Student: The target is a Clostridium core-binding (CB) domain-containing protein: MLEKFENYLLYKEHKSSSTIKTYSRYIQKFINWYYISSGKKLLKLNMEIINNYKDYLVFIKKRKQTTLNVELSALTKFNSFFCYKNAPKNYITSKKHKNINYS

The starting binder is a nanobody, numbered sequentially along its chain: EVQLVESGGGVVQPGRSLRLSCAASGFTISNAGMHWVRQAPGKGLEWIGNIQPPGTKLYNPSLKSLVTISRDDSTNTLYLQMNSLRAEDTAIYYCAKRWAGGVSVDERKYFDYWGKGTLVTVSS

Structure prediction before any mutation:
Amino acid sequence: MLEKFENYLLYKEHKSSSTIKTYSRYIQKFINWYYISSGKKLLKLNMEIINNYKDYLVFIKKRKQTTLNVELSALTKFNSFFCYKNAPKNYITSKKHKNINYS
Amino acid sequence: EVQLVESGGGVVQPGRSLRLSCAASGFTISNAGMHWVRQAPGKGLEWIGNIQPPGTKLYNPSLKSLVTISRDDSTNTLYLQMNSLRAEDTAIYYCAKRWAGGVSVDERKYFDYWGKGTLVTVSS
């Protein structure tokens, strides 16, 4: 899954190798968190899962706003990747949490 | 219009249990991220935990063994069960609805609606 996400970032989104590295690291942390917290393999992505991870980052990990913004940018691209590979059947490609506010 | 009304606070002896309620109106509670937050006298806000659709919960690790969050979708009500209460649990307890838009480390910007709070005093 992560290799396919990296290829998506490179070929579809045209991201730099440093951005791909950073996003992949954050997405691996997200996938690990989902497995640890739910006991389940990540098979679908939705607002519930993303919102629970946002709460975890804010209240448990106590992420600084600047780091939080980068992690959420990575999640937005990961959601786009899920929509890209499964799009018309499973998810809306534009979600409001996709518009991560850096303010 | 969205309203959140907490109840169930009062004076309770150390070691006892207490259940707080938060009656929600103007939205369906099962479609929203709902949170409990408290403020002890002279202290900042302390996040207790949440419940998200369809029922996934997350707790502050320092409070996890003492609290349980639940909701009753038929009465549109959020609950906080607190056990083995201590003097340091004396606080105003608030329920809050998560803002669906941005994400902020500032709790006041993270939640768009708050209740008025209910006071819990743990005293012998």

Tutor: The structures and binding effects here are model predictions, so experiments might show something different.

Student: The first step is p.Ala100Ser, at a binder CDR3 residue with no stable target contact. True or false: predicted binding changes very little.

Tutor: True. Serine finds no steady partner either. The pose shifts, adding a hydrogen bond from binder Gln52 to target Asn52 among other changes, but the starting design remains the current lead.

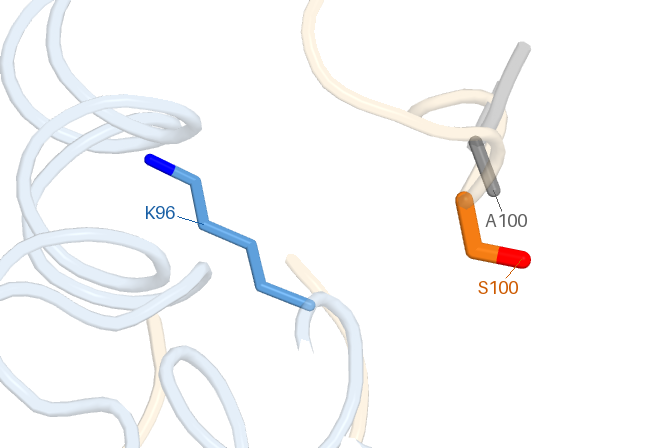
The p.Ala100Ser site near target Lys96, with the old side chain gray, the new one orange and the target blue. Dashes in these pictures mark polar contacts in a single prediction; some don't hold up in repeat predictions, and the text doesn't count them.

Student: Binder Arg98, in CDR3, forms a salt bridge with target Asp55 and a hydrogen bond with target Asn51. Is p.Arg98His predicted to be the better binder?

Tutor: No, it is predicted to be comparable. Histidine rests against Asn51 without either polar interaction, which suggests they are dispensable here. Arginine stays.

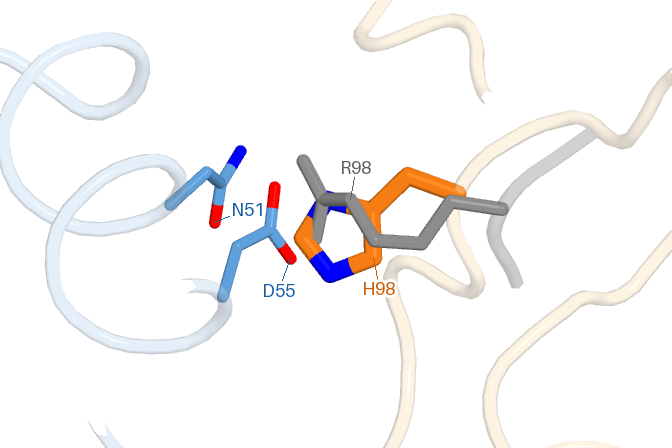
The p.Arg98His site with target Asn51 and Asp55.

Student: In the binder's CDR2, Pro54 touches target Glu48, and Leu58 lies against target Asp55, Tyr56 and Ile60. Does p.Pro54Asn with p.Leu58Tyr compromise binding?

Tutor: Yes, the pair is predicted to compromise it. The variant cannot be placed reliably on the target, so contacts offer no explanation, and neither substitution can be blamed alone.

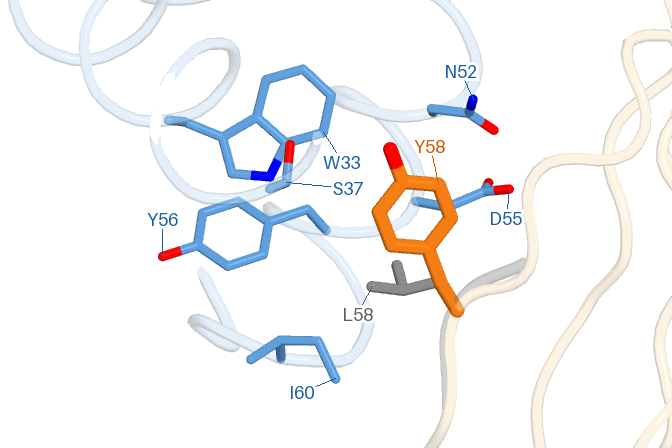
The p.Leu58Tyr site, overlaid on the earlier pose, with target residues including Asp55, Tyr56 and Ile60.

Student: Would p.Pro54Gly, removing the ring that touches target Glu48, make the binder better?

Tutor: Probably, yes. Predicted binding improves, and this becomes the current lead. The Gly54 backbone hydrogen-bonds to Glu48, plausibly because glycine has the amide hydrogen that proline lacks. Binder Asn50 and Gln52 also gain hydrogen bonds to target Asn52.

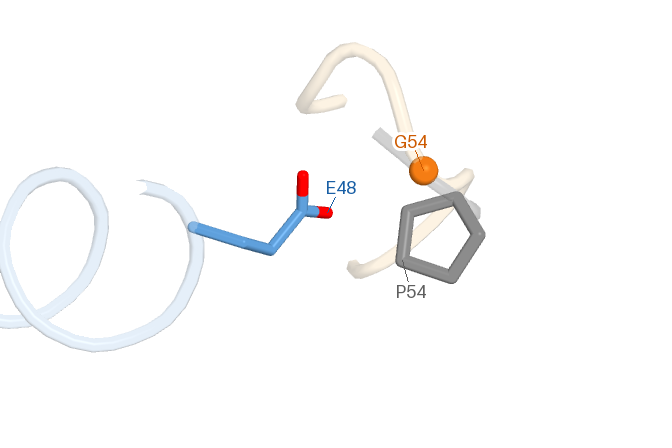
The p.Pro54Gly site with target Glu48.

Student: Binder Thr56, also in CDR2, now hydrogen-bonds to target Glu48. Describe the predicted binding consequence of p.Thr56Met.

Tutor: Improvement. Met56 bonds to Glu48 through its backbone and lies along target Glu48, Ile49 and Asn52, so its longer, nonpolar side chain probably covers the helix better. Binder Gly55 gains a backbone bond to Glu48, and binder His35 a hydrogen bond to target Asp55. Methionine is carried forward.

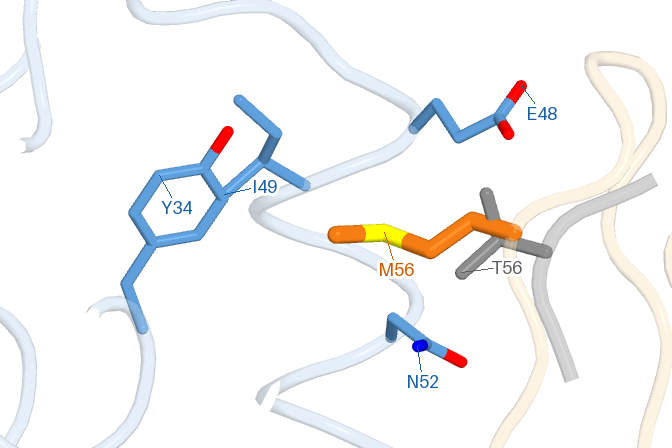
The p.Thr56Met site with target Tyr34, Glu48, Ile49 and Asn52.

Student: Binder Gln52, in CDR2, hydrogen-bonds to target Asn52 and Asp55, while Gly54 bonds to target Glu48. True or false: p.Gln52Glu with p.Gly54Ser changes predicted binding very little.

Tutor: True. Ser54 keeps the backbone bond to Glu48 and adds its hydroxyl, but Glu52 brings negative charge near Glu48 and Asp55, and binder Gly55 and Met56 lose their backbone bonds. Gains and losses may cancel, and the current lead stands.

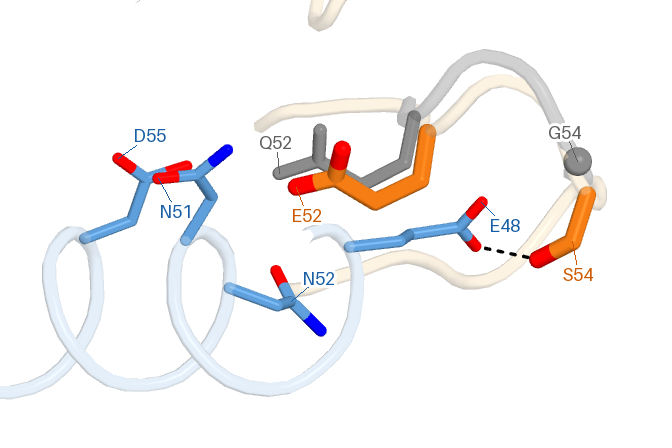
The p.Gln52Glu and p.Gly54Ser sites with target Glu48, Asn51, Asn52 and Asp55.

Student: Is p.Gly54Asp, replacing that same glycine bonded to target Glu48, predicted to bind better?

Tutor: No, it is predicted to be worse. Aspartate only grazes Glu48, and the backbone bonds from binder positions 54 to 56 disappear. Repulsion between the carboxylates is the likely cause.

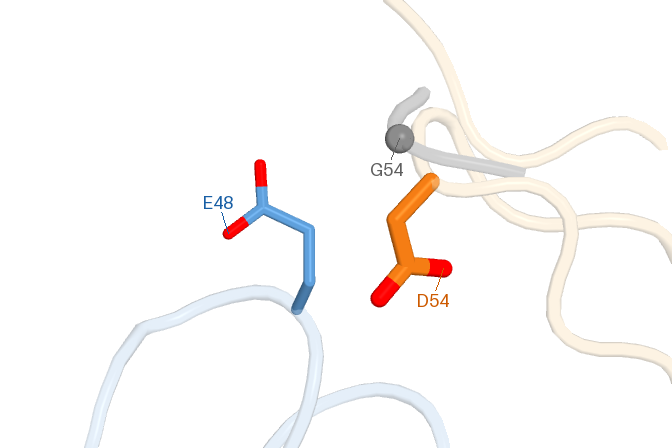
The p.Gly54Asp site with target Glu48.

Student: With p.Gly54Pro, proline returns in place of the glycine that bonds to target Glu48. Does that compromise binding relative to the current lead?

Tutor: Yes, in the model it does. Proline touches Glu48 but cannot donate the backbone hydrogen bond, which seems to matter even with Met56 present. Binder His35 also loses its bond to target Asp55.

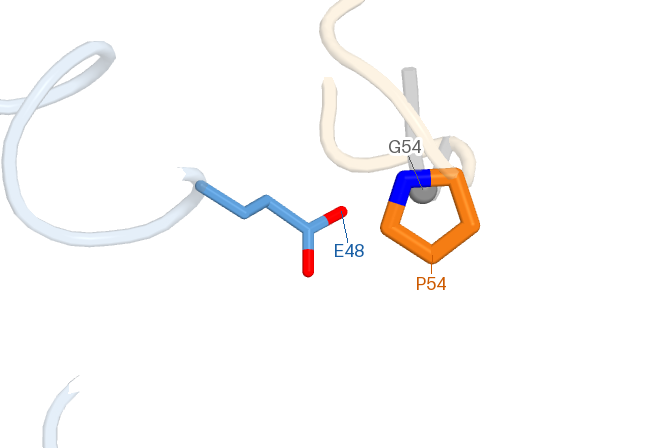
The p.Gly54Pro site with target Glu48, the old binder overlaid on the new pose.

Student: Would p.Gly54His, at that same backbone contact with target Glu48, make the binder better?

Tutor: Probably not; predicted binding looks unchanged. Histidine keeps the backbone bond, and its side chain also touches and hydrogen-bonds to Glu48. Keeping the backbone bond appears to matter more than being small. Glycine stays.

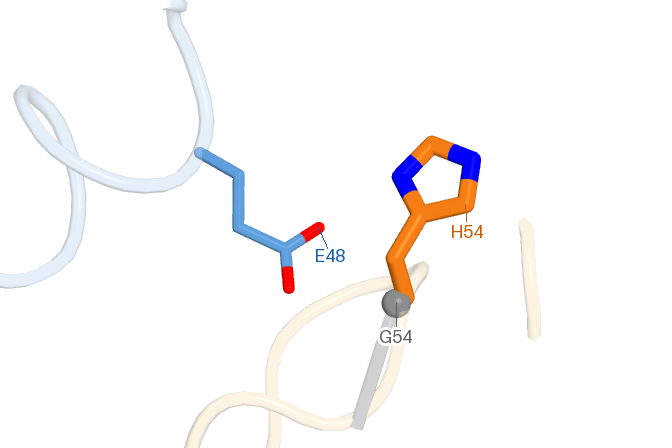
The p.Gly54His site with target Glu48.

Student: Binder Gln52 bonds to target Asn52 and Asp55, and the Gly55 backbone to target Glu48. What is predicted for binding with p.Gln52Arg plus p.Gly55Arg?

Tutor: Decline. Arg52 makes a salt bridge with Glu48 but gives up glutamine's hydrogen bonds. Arg55 hardly reaches Glu48, and binder Met56 loses its backbone bond. The charge pairing may not repay the disrupted network, though the substitutions' effects cannot be separated.

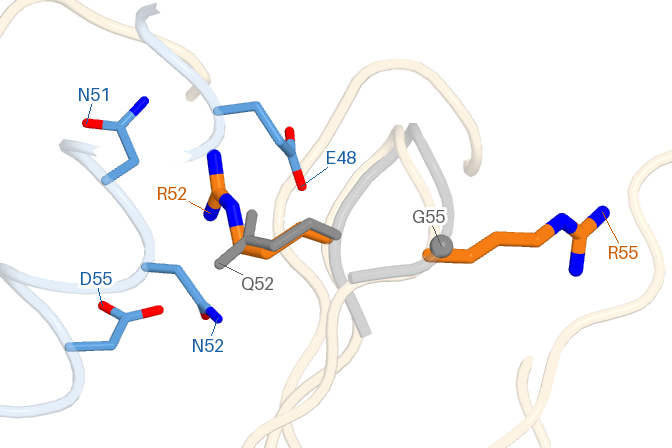
The p.Gln52Arg and p.Gly55Arg sites with target Glu48, Asn51, Asn52 and Asp55.

Student: Binder Trp99, in CDR3, has no lasting target contact. True or false: p.Trp99Arg changes binding very little.

Tutor: False; predicted binding improves, and Arg99 joins the current lead. It has no lasting contact either. Binder Gln52 now touches target Asn51, while binder Tyr110 loses a bond to the backbone of target Asp55, so the contacts do not explain the gain.

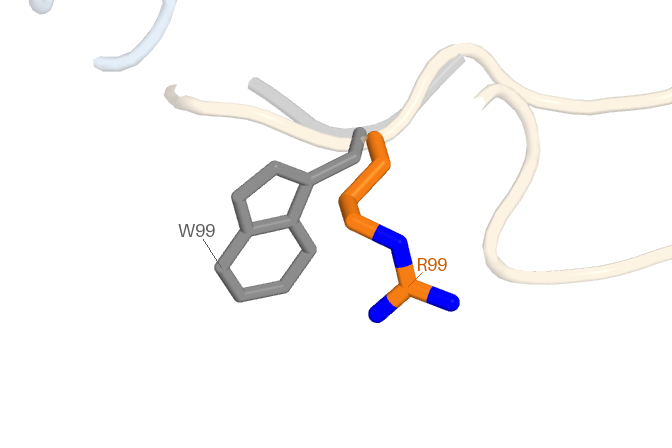
The p.Trp99Arg site, the old binder overlaid on the new pose, with no target residue near enough to draw.

Student: Binder His35, in CDR1, touches and hydrogen-bonds to target Asp55. Is p.His35Glu predicted to be the better binder?

Tutor: No, it is predicted to be worse. Glutamate puts a negative charge beside Asp55, probably turning attraction into repulsion. Binder Gln52 loses its bond to Asp55 as well.

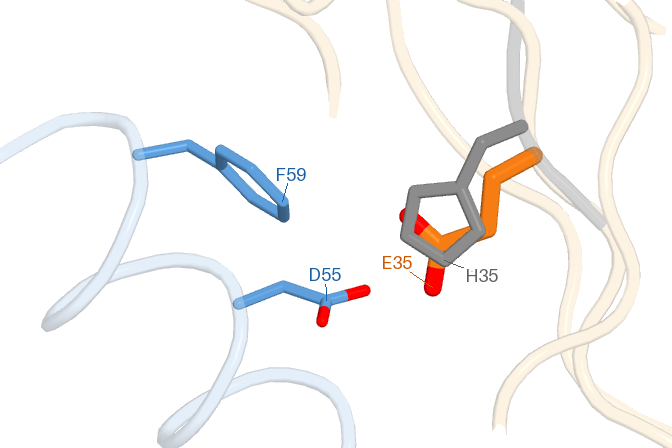
The p.His35Glu site with target Asp55 and Phe59.

Student: Binder Asn31, in CDR1, has no steady contact, and Glu107, in CDR3, only brushes target Phe59. Does p.Asn31Ser with p.Glu107Ile compromise binding?

Tutor: No, it is a predicted improvement, and both are kept. Ile107 settles against Phe59, Ser31 just grazes target Ser103, and binder Leu58 gains contact with target Asn52. A nonpolar side chain plausibly suits the aromatic ring better than a carboxylate does, but neither substitution is tested alone.

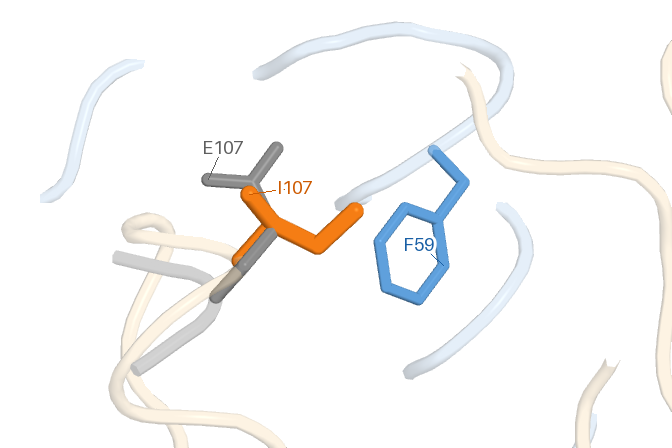
The p.Glu107Ile site with target Phe59.

Student: Binder Gly33, in CDR1, makes only faint contact with target Ser103. Would p.Gly33Lys make the binder better?

Tutor: Probably not; predicted binding looks far worse. Lysine forms a salt bridge with target Asp55 and bonds to the backbone of target Asn51, yet binder Gln52 loses its bond to Asp55 and its packing against target Asn51 and Asn52. The long side chain may crowd out a better arrangement.

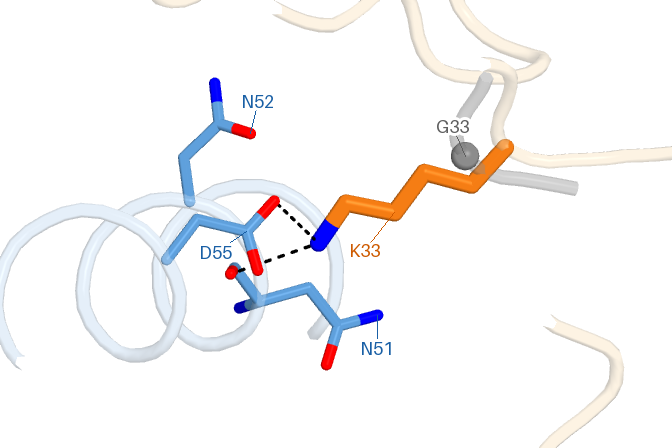
The p.Gly33Lys site with target Asn51, Asn52 and Asp55.

Student: Binder Lys57, in CDR2, scarcely meets target Asn52. Give the predicted binding consequence of p.Lys57Gln.

Tutor: None. Glutamine's contact is just as slight, so neither side chain seems to contribute much. Lysine stays.

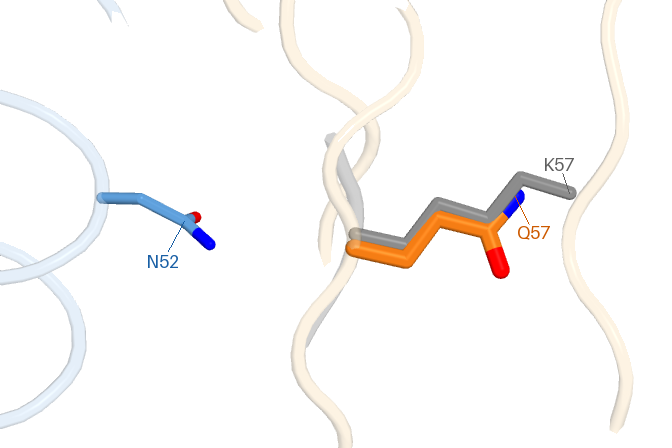
The p.Lys57Gln site with target Asn52.

Student: Binder Gly55 bonds to target Glu48 through its backbone. True or false: compared with the current lead, p.Gly55Lys changes predicted binding very little.

Tutor: True. Lysine keeps that bond and adds no salt bridge, suggesting that the backbone does the work here. Glycine is retained.

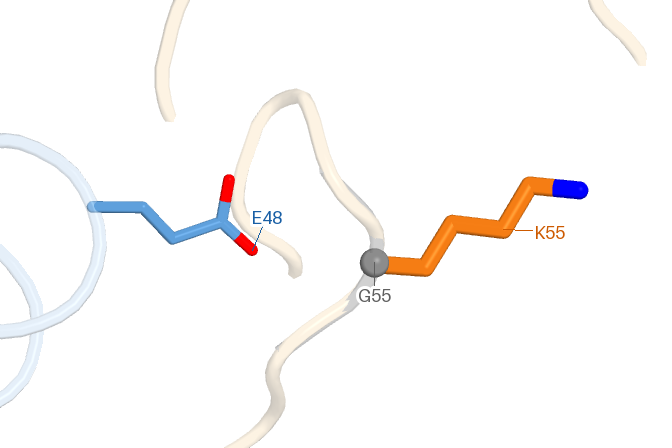
The p.Gly55Lys site with target Glu48.

Student: Binder Met56 lies along target Glu48, Ile49 and Asn52, with a backbone bond to Glu48. Is p.Met56Asn predicted to bind better?

Tutor: No, it is predicted to be worse. Asparagine hydrogen-bonds to Glu48, but the packing goes, as do the backbone bonds from binder positions 55 and 56. As with threonine, a short polar side chain seems a poor exchange for methionine's reach.

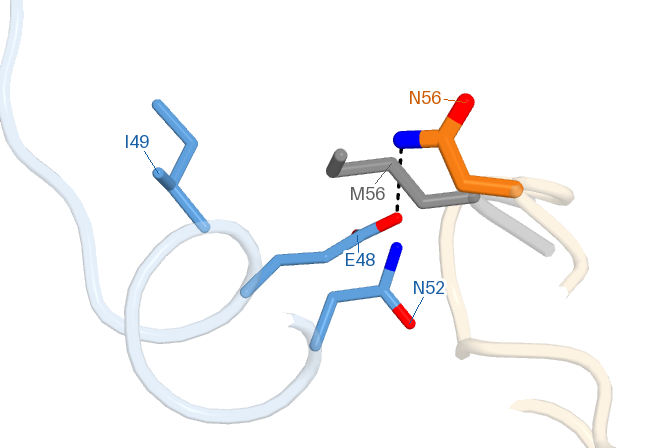
The p.Met56Asn site with target Glu48, Ile49 and Asn52.

Student: Which design ranks highest overall?

Tutor: The one carrying p.Asn31Ser, p.Pro54Gly, p.Thr56Met, p.Trp99Arg and p.Glu107Ile. It is predicted to bind far better than the start, with a confidently modelled interface: EVQLVESGGGVVQPGRSLRLSCAASGFTISSAGMHWVRQAPGKGLEWIGNIQPGGMKLYNPSLKSLVTISRDDSTNTLYLQMNSLRAEDTAIYYCAKRRAGGVSVDIRKYFDYWGKGTLVTVSS

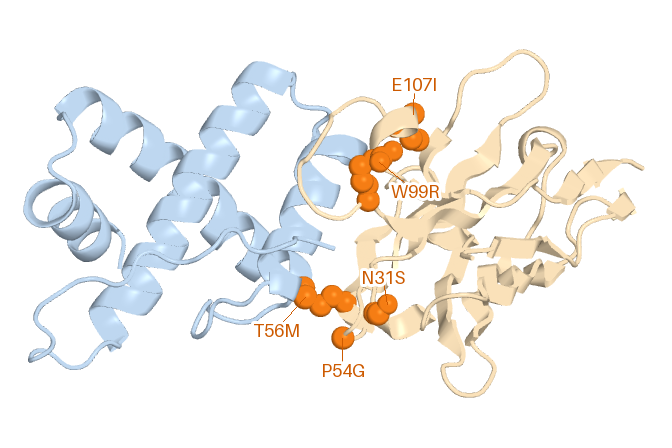
The whole final complex, with the target pale blue, the binder pale orange and side chains that differ from the start as orange spheres.

Student: What does this target want from a binder?

Tutor: The predictions favor hydrogen-bond donors around its acidic residues, with nonpolar contacts alongside. Target Glu48 takes backbone bonds from binder positions 54 to 56, where glycine suffices at 54 and 55 and methionine at 56 adds packing. Target Asn52 and Asp55 pair with the amides of binder Asn50 and Gln52. Asp55 also meets binder His35, Tyr110 and Arg98, although histidine does about as well at 98.

Target Phe59 favors aromatic or aliphatic neighbors, supplied by binder Trp47, Ile107, Tyr110 and Phe111. Binder Val103 and Val105 cover target Leu68 and bond through their backbones to target Gln65, though no step varies them. Arginine is favored over tryptophan at binder position 99, for no evident structural reason.

On the binder, the predictions argue against proline or aspartate at 54, glutamate at 35, short polar residues at 56, paired arginines at 52 and 55, and especially lysine at 33. They favor preserving the hydrogen-bond network around target Glu48 and Asp55 over adding a salt bridge at its expense.